Side-chain changes in an antibody Fv designed against a nuclear transport factor 2 family protein

The target, a nuclear transport factor 2 family protein from Candidatus Bathyarchaeota, has this sequence: MLSHMELQKIREAVDIYLLAIKTGDYKFFKRAFYPDAVVIYAGENDLKKKVTPIKVFADRIKERHESGTDSEEIPLEVTTSYVGGVANVRLDFKLKIGEKTLYGTDYLNLVKHDNQWKISQKIYDVTRTE

The starting antibody Fv has these chains: VH: QVQLQQWGAGLLKPSETLSLTCAVYGGSVTGNLWSWIRQPPGKGLEWIGEIKYIYGTAYNPSLKSRVTISVDTSKNQFSLKLSSVTAADTAVYYCARILELEESLDFYNWGQGTLVTVSS VL: DVVMTQSPLSLPVTPGEPASISCRSSQSLVDSNGNNLLDWYLQKPGQSPQLLIYLASTRASGVPDRFSGSGSGTDFTLKISRVEAEDVGVYYCMQNLYLPLTFGQGTKVEIK

The predicted pose of the binder on its target:
Amino acid sequence: MLSHMELQKIREAVDIYLLAIKTGDYKFFKRAFYPDAVVIYAGENDLKKKVTPIKVFADRIKERHESGTDSEEIPLEVTTSYVGGVANVRLDFKLKIGEKTLYGTDYLNLVKHDNQWKISQKIYDVTRTE
Amino acid sequence: QVQLQQWGAGLLKPSETLSLTCAVYGGSVTGNLWSWIRQPPGKGLEWIGEIKYIYGTAYNPSLKSRVTISVDTSKNQFSLKLSSVTAADTAVYYCARILELEESLDFYNWGQGTLVTVSS
Amino acid sequence: DVVMTQSPLSLPVTPGEPASISCRSSQSLVDSNGNNLLDWYLQKPGQSPQLLIYLASTRASGVPDRFSGSGSGTDFTLKISRVEAEDVGVYYCMQNLYLPLTFGQGTKVEIK
Repeated sequence: MLSHMELQKIREAVDIYLLAIKTGDYKFFKRAFYPDAVVIYAGENDLKKKVTPIKVFADRIKERHESGTDSEEIPLEVTTSYVGGVANVRLDFKLKIGEKTLYGTDYLNLVKHDNQWKISQKIYDVTRTE
Repeated sequence: QVQLQQWGAGLLKPSETLSLTCAVYGGSVTGNLWSWIRQPPGKGLEWIGEIKYIYGTAYNPSLKSRVTISVDTSKNQFSLKLSSVTAADTAVYYCARILELEESLDFYNWGQGTLVTVSS
Repeated sequence: DVVMTQSPLSLPVTPGEPASISCRSSQSLVDSNGNNLLDWYLQKPGQSPQLLIYLASTRASGVPDRFSGSGSGTDFTLKISRVEAEDVGVYYCMQNLYLPLTFGQGTKVEIK
């Protein structure tokens, strides 16, 4: 059985993640991710750089915005599943970075702690570029 | 305050598709959780399903194979389609807004209701 | 699905007298935060339903304090301390902890 309120809490955590990408502001990254969270890009060919700590990822997003390149991840379809204190969110997205548009999929793994859902891993790929 | 106005065809033949629209005034269709509920004549209320714009839908399993709830952001509306209707689908249909009041998600705003009759 | 069972299904009352409606759920409605996720709605004749009580005991905005909700877990009660003529209609409990959302059968309150 799905808890109606827990589903909305998981969705709120995804909203904070989207704000983090849109703003590059560390406060949203801290709200959306555990401190030891990681980001994994399937297209990264250097195995030593395959797993990115969230601090490094957040720095890259912040630097992108500070350079004057706006970015926004726009969800196209979101699928949520959870059991107990663990959740998976599949987020099919369109990502606008300046004049470029990328399409891809995030798999966000979330864990509930102290009645808050935060992302522990983000694994993603970019499947089409326009 | 949010107000809901609903409309759609009130008389259907078996096997047709029920189609209802709910217009949202005083709020945004993209920022809220929207639902359809039905009430057969002289009977109780049955939740059909809900939608939150980018997050998609959840449907009552009893209806899931036949029901679609959608949002039209350009018109600030959401809609219900129920395919392959039978006489058992005769009911008053309500659109509603689900609002979080503290730590509860409640049917706070309701449309005026639309009677849909499926001929036998 | 969580089954919601109301009693009585018909409740004729004399104006000024108290009324009490029982609602029982087939499963506990206590969420992970300790909240009881149970609503009460009133559907007056010819009208759409309206929210009266949420979180089992909290009155919605504009609801008179003669309406009170109580209970926890699986057993819940709506009380009207002094029934007025405008209180007639069908009262529904609803659980909003689990999907699908489910309603009780309704209790028709009438003036006798």

The site centres on the target's N-terminus and the helix running through His4, Gln8, Arg11 and Asp15, with a neighbouring strand that carries Pro75. VL covers the N-terminus, VH CDR-H3 meets the start of the helix, and VH CDR-H2 reaches farther along it and onto the strand. Antibody residues are marked VH or VL and numbered sequentially along each chain; unmarked residues belong to the target. All structures and binding outcomes here are computed predictions, not measurements.

Step 1 changes VH glycine 56 to serine and VH glutamate 103 to aspartate, and the pair comes out behind the starting design in the prediction. VH Gly56 only grazes Arg11, whereas the serine rests against it and hydrogen bonds to it. Arg11 also gains a salt bridge with VH Glu50 but loses its contacts with VH Tyr55. VH position 103 stays at the fringe of Met5. The two effects cannot be separated, and the starting design remains the current lead.

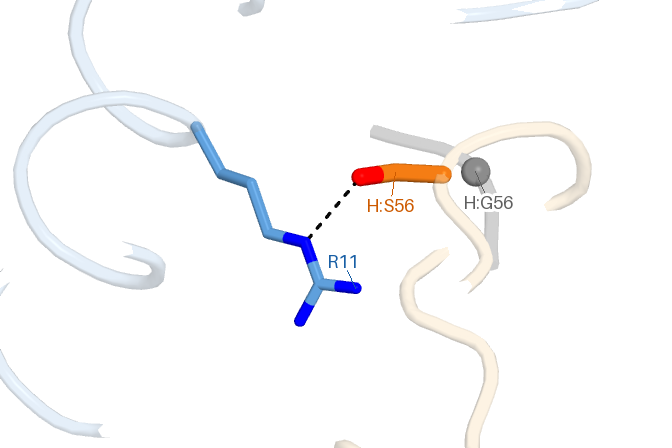
VH glycine 56 to serine is shown beside Arg11, with the earlier antibody overlaid on the new pose, the old residue gray, the new one orange and the target blue. Each close-up shows one of several predicted models, with close polar atoms joined by dashes; the text counts only contacts that most of the models share.

Step 2 changes VH lysine 52 to tyrosine and VH tyrosine 108 to histidine, which together are expected to help. The lysine scarcely reaches Gln8 and Arg11, while the tyrosine lies against both and against Asp15, to which it hydrogen bonds. VH Glu50 gains a salt bridge with Arg11. VH position 108 makes no lasting contact in either form, so fuller coverage of the helix is a plausible explanation, though not an isolated one. Both changes enter the current lead.

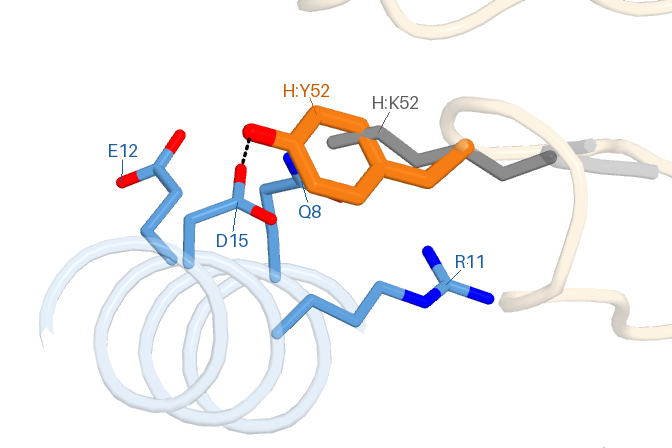
VH lysine 52 to tyrosine is shown with Gln8, Arg11, Glu12 and Asp15.

In step 3, VH leucine 105 to valine and VL leucine 97 to proline put the design far behind in the prediction. In the current lead, VH Leu105 sits against His4, Met5 and Gln8, and the VL Leu97 backbone hydrogen bonds to that of His4. The variant cannot be placed reliably on the target, so its contacts are unknown. Valine has less reach and proline constrains the backbone, so either could disturb the fit around His4. Neither is kept.

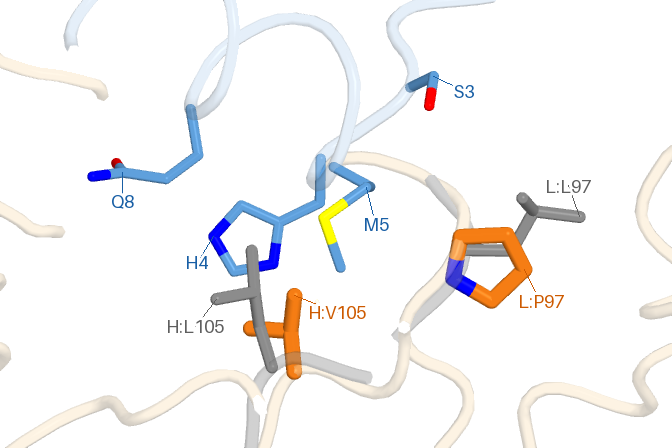
VH leucine 105 to valine and VL leucine 97 to proline are overlaid on the earlier pose beside Ser3, His4, Met5 and Gln8.

Step 4, VH tyrosine 53 to serine, comes out ahead in the prediction and is carried forward. Neither side chain at this CDR-H2 position holds a consistent contact with the target, so the contacts do not explain the gain.

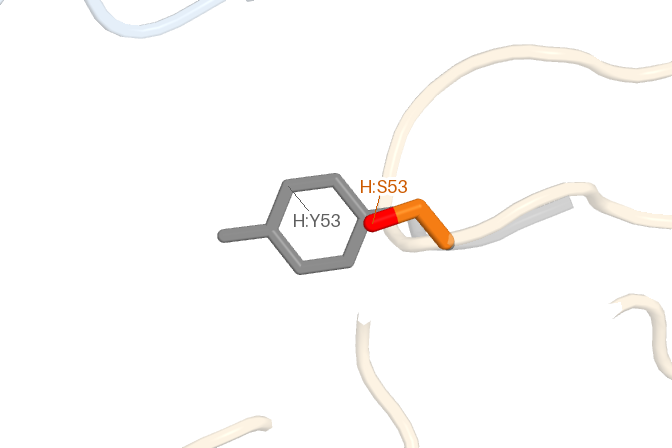
VH tyrosine 53 to serine is shown with no target residue near enough to draw.

Step 5 changes VH glycine 56 to leucine and is expected to help. The glycine offers a backbone hydrogen bond to Arg11, whereas the leucine lies across Arg11, Val14 and Asp15. Its neighbours adjust: VH Tyr55 leaves Leu18, meets Ile74 and hydrogen bonds to Glu72, while VH Tyr52 reaches Glu12. Both tyrosines give up their hydrogen bonds to Asp15. Nonpolar contact around Val14, together with the new hold on the strand, appears to outweigh those losses. This variant becomes the current lead.

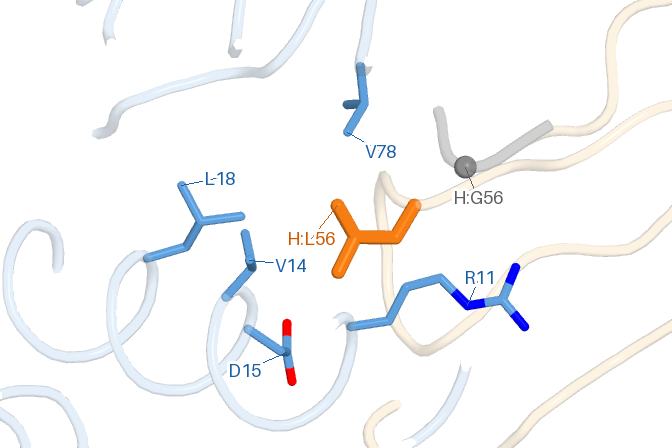
VH glycine 56 to leucine is shown with Arg11, Val14, Asp15, Leu18 and Val78.

Step 6 changes VH leucine 56 to arginine and is expected to hurt. The arginine forms a salt bridge with Asp15, hydrogen bonds with Arg11 and touches Val78. However, the contact with Val14 disappears, as does the bond from VH Tyr55 to Glu72. Polar groups must shed water to pair up, so the new bonds may be worth less than the leucine's fit. Leucine stays.

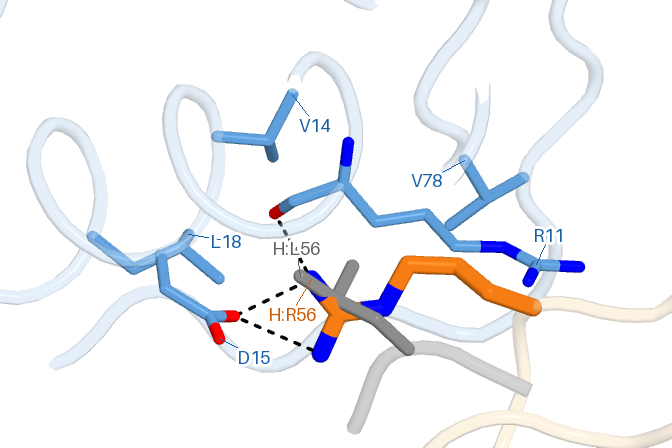
VH leucine 56 to arginine is shown with Arg11, Val14, Asp15, Leu18 and Val78.

In step 7, VL leucine 99 to tyrosine leaves the prediction about level. The leucine, in CDR-L3, rests on His4. The tyrosine extends this to Leu2, Ser3 and Leu7, hydrogen bonds to Arg11 and pairs its backbone with that of Leu2, while VH Glu50 loses its packing against His4. The broader contact brings no evident benefit, and the change is not adopted.

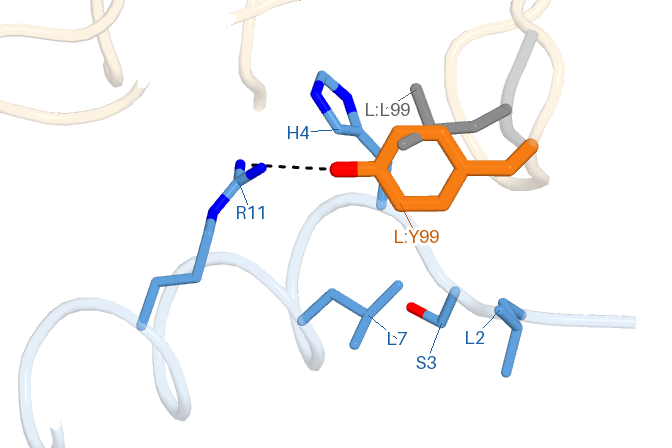
VL leucine 99 to tyrosine is shown with Leu2, Ser3, His4, Leu7 and Arg11.

Step 8, VH leucine 56 to serine, comes out behind in the prediction. The serine hydrogen bonds to Arg11 but does not cover Val14 or Asp15. VH Tyr52 and VH Tyr55 return to bonding with Asp15, and the latter lets go of Glu72 and Ile74. This largely reverses step 5 and supports the inference that the position benefits from nonpolar bulk. The current lead stands.

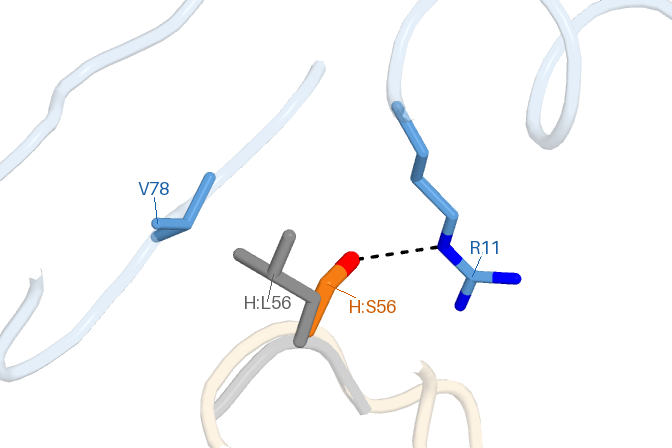
VH leucine 56 to serine is shown with Arg11 and Val78, the earlier antibody overlaid on the new pose.

Step 9 combines VL leucine 97 to lysine with VL leucine 99 to lysine, a pairing expected to hurt. VL Lys97 preserves the backbone bond to His4. VL Lys99 still touches His4 and adds Leu7 and a backbone bond to Leu2, but it brings a positive charge close to Arg11. Repulsion is a reasonable suspect, although neither lysine is tested alone. Both are dropped.

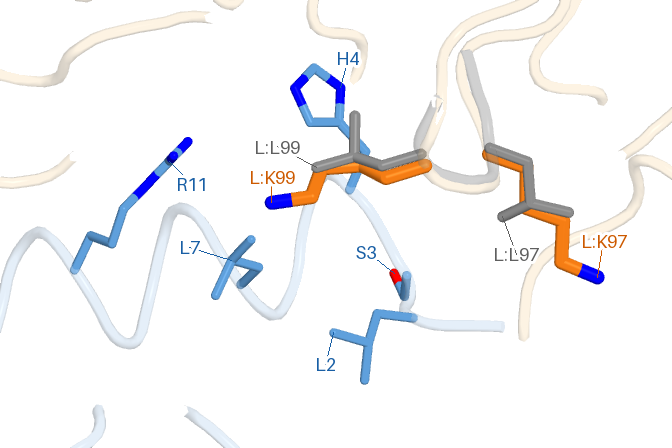
VL leucine 97 to lysine and VL leucine 99 to lysine are shown with Leu2, Ser3, His4, Leu7 and Arg11.

With VH tyrosine 55 to tryptophan, step 10 falls behind in the prediction. Tryptophan still lies against Ile74 and Pro75 but does not reproduce the hydrogen bond to Glu72. The tyrosine hydroxyl therefore seems to supply something a larger ring cannot, and tyrosine is retained.

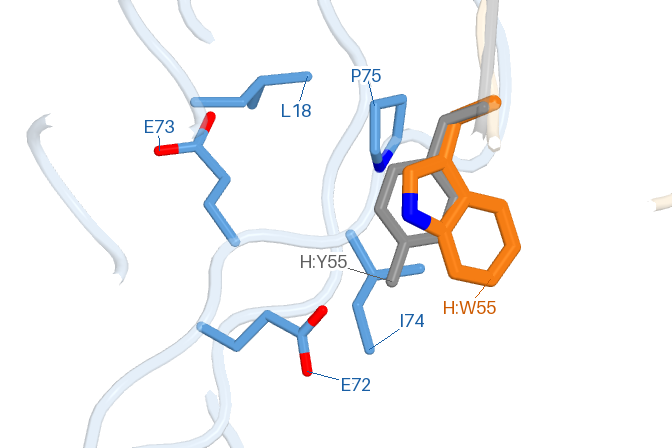
VH tyrosine 55 to tryptophan is shown with Leu18, Glu72, Glu73, Ile74 and Pro75.

Step 11 changes VH threonine 57 to glutamate and is expected to make little difference. Both residues merely brush Arg11, and no salt bridge forms despite the opposite charges. Elsewhere, VL Leu99 gains a backbone bond to Leu2 and VH Leu56 loses contact with Asp15. The current lead keeps its threonine.

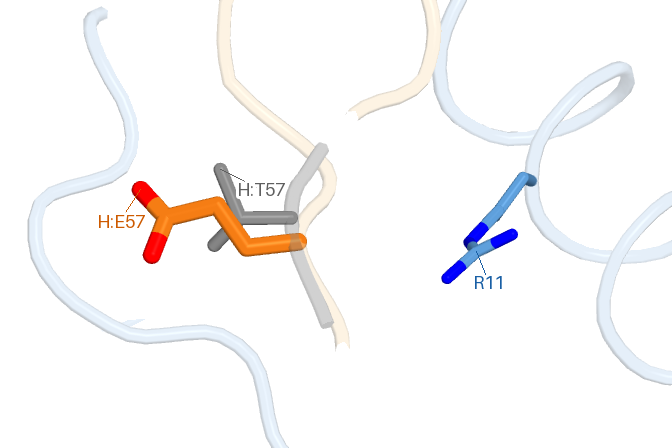
VH threonine 57 to glutamate is shown beside Arg11.

In step 12, VH tyrosine 55 to lysine and VL leucine 101 to aspartate come out behind in the prediction. VH Lys55 touches Pro75 and Leu76 but gives up Glu72 and Ile74, and VH Leu56 slips off Val14 and Asp15. VL Asp101 replaces nonpolar contact with His4 by a hydrogen bond. The cost could arise at either end of the site, and neither change is kept.

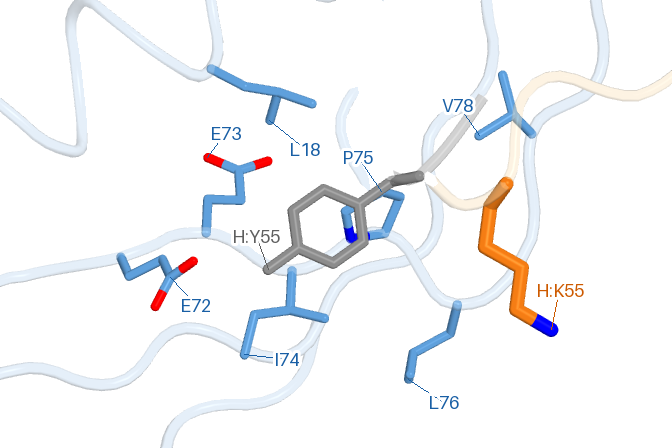
VH tyrosine 55 to lysine is shown with Leu18, Glu72 through Leu76, and Val78.

Step 13 changes VH glutamate 100 to arginine and VL leucine 99 to valine, and is expected to hurt greatly. VH Glu100 rests against Met5, whereas the arginine finds no stable partner on the target. VH Leu105 also loses His4, Met5 and Gln8, with VH Leu101 now meeting Gln8. VL Val99 keeps the His4 contact and adds a backbone bond to Leu2. The pattern suggests a displaced CDR-H3, though the pairing prevents blaming one change. The current lead is unaltered.

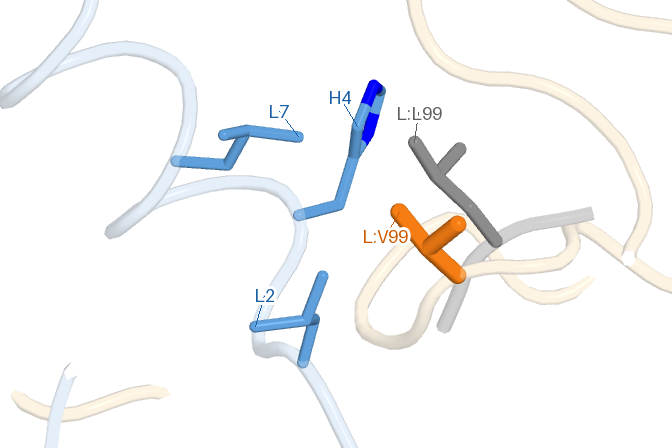
VL leucine 99 to valine is shown with Leu2, His4 and Leu7.

Step 14 changes VH tyrosine 52 to phenylalanine and VL leucine 99 to glycine, and the design moves ahead in the prediction. The phenylalanine covers Gln8, Arg11, Glu12 and Asp15 just as the tyrosine does. VL Gly99 gives up His4 and only skims Met1 and Leu2, while the adjacent VL Tyr98 gains contact with Leu2. Both changes pass into the current lead.

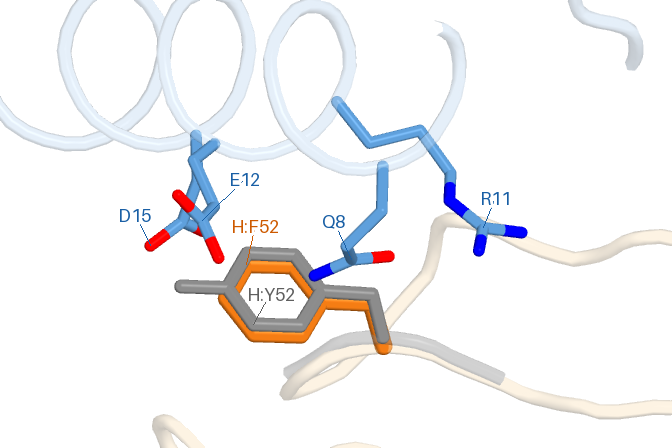
VH tyrosine 52 to phenylalanine is shown with Gln8, Arg11, Glu12 and Asp15.

Step 15, VH phenylalanine 52 to tyrosine, comes out roughly even in the prediction, so phenylalanine stays. The tyrosine keeps Gln8, Glu12 and Asp15 but not Arg11, while VH Tyr55 and VH Leu56 pick up Leu18. Because restoring the hydroxyl matters so little, the gain in step 14 probably comes from VL Gly99, which may let CDR-L3 settle against the target's N-terminus.

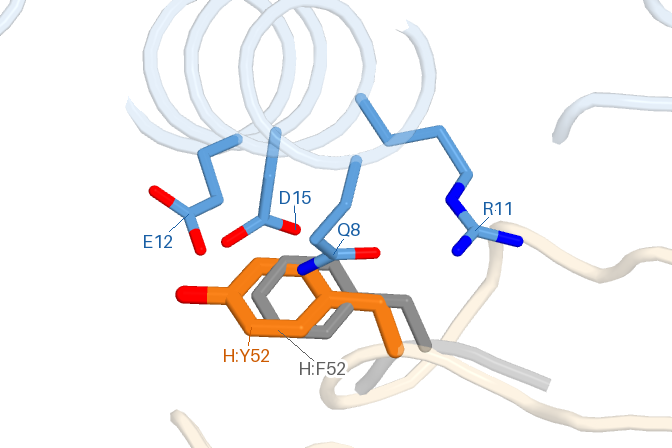
VH phenylalanine 52 to tyrosine is shown with Gln8, Arg11, Glu12 and Asp15.

The best design overall is the one from step 14: VH: QVQLQQWGAGLLKPSETLSLTCAVYGGSVTGNLWSWIRQPPGKGLEWIGEIFSIYLTAYNPSLKSRVTISVDTSKNQFSLKLSSVTAADTAVYYCARILELEESLDFHNWGQGTLVTVSS VL: DVVMTQSPLSLPVTPGEPASISCRSSQSLVDSNGNNLLDWYLQKPGQSPQLLIYLASTRASGVPDRFSGSGSGTDFTLKISRVEAEDVGVYYCMQNLYGPLTFGQGTKVEIK

It carries VH Phe52, VH Ser53, VH Leu56, VH His108 and VL Gly99. It comes out far ahead of the starting design in the prediction, and its interface is modelled with confidence.

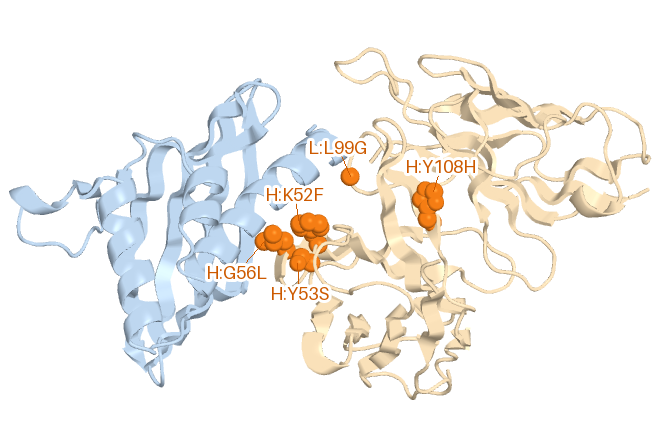
The whole final complex is shown with the target pale blue, the antibody pale orange and the side chains that differ from the start as orange spheres.

Against this target, the predictions favor aromatic and nonpolar coverage of the helix, supported by well-placed polar contacts. In CDR-H2, that means phenylalanine or tyrosine at VH 52, leucine at VH 56 over Val14, and tyrosine at VH 55 to reach Glu72 while lying on Ile74 and Pro75. Salt bridges from VH Glu50 to Arg11 and from VH Lys64 to Glu77 accompany these, though neither is tested directly. Around His4 and Met5, the favored design keeps VH Leu105, VH Glu100, VL Leu101 and the backbone bond from VL Leu97, with glycine at VL 99 beside VL Tyr98. Serine is preferred to tyrosine at VH 53 for reasons the contacts leave open.

The predictions disfavor replacing VH Leu56 with serine or arginine, or VH Tyr55 with a residue that loses Glu72. Paired changes also caution against new charges in CDR-L3 near His4 and Arg11, and most strongly against disturbing the CDR-H3 and CDR-L3 contacts at the start of the helix. Extra hydrogen bonds or salt bridges do not by themselves improve predicted binding here.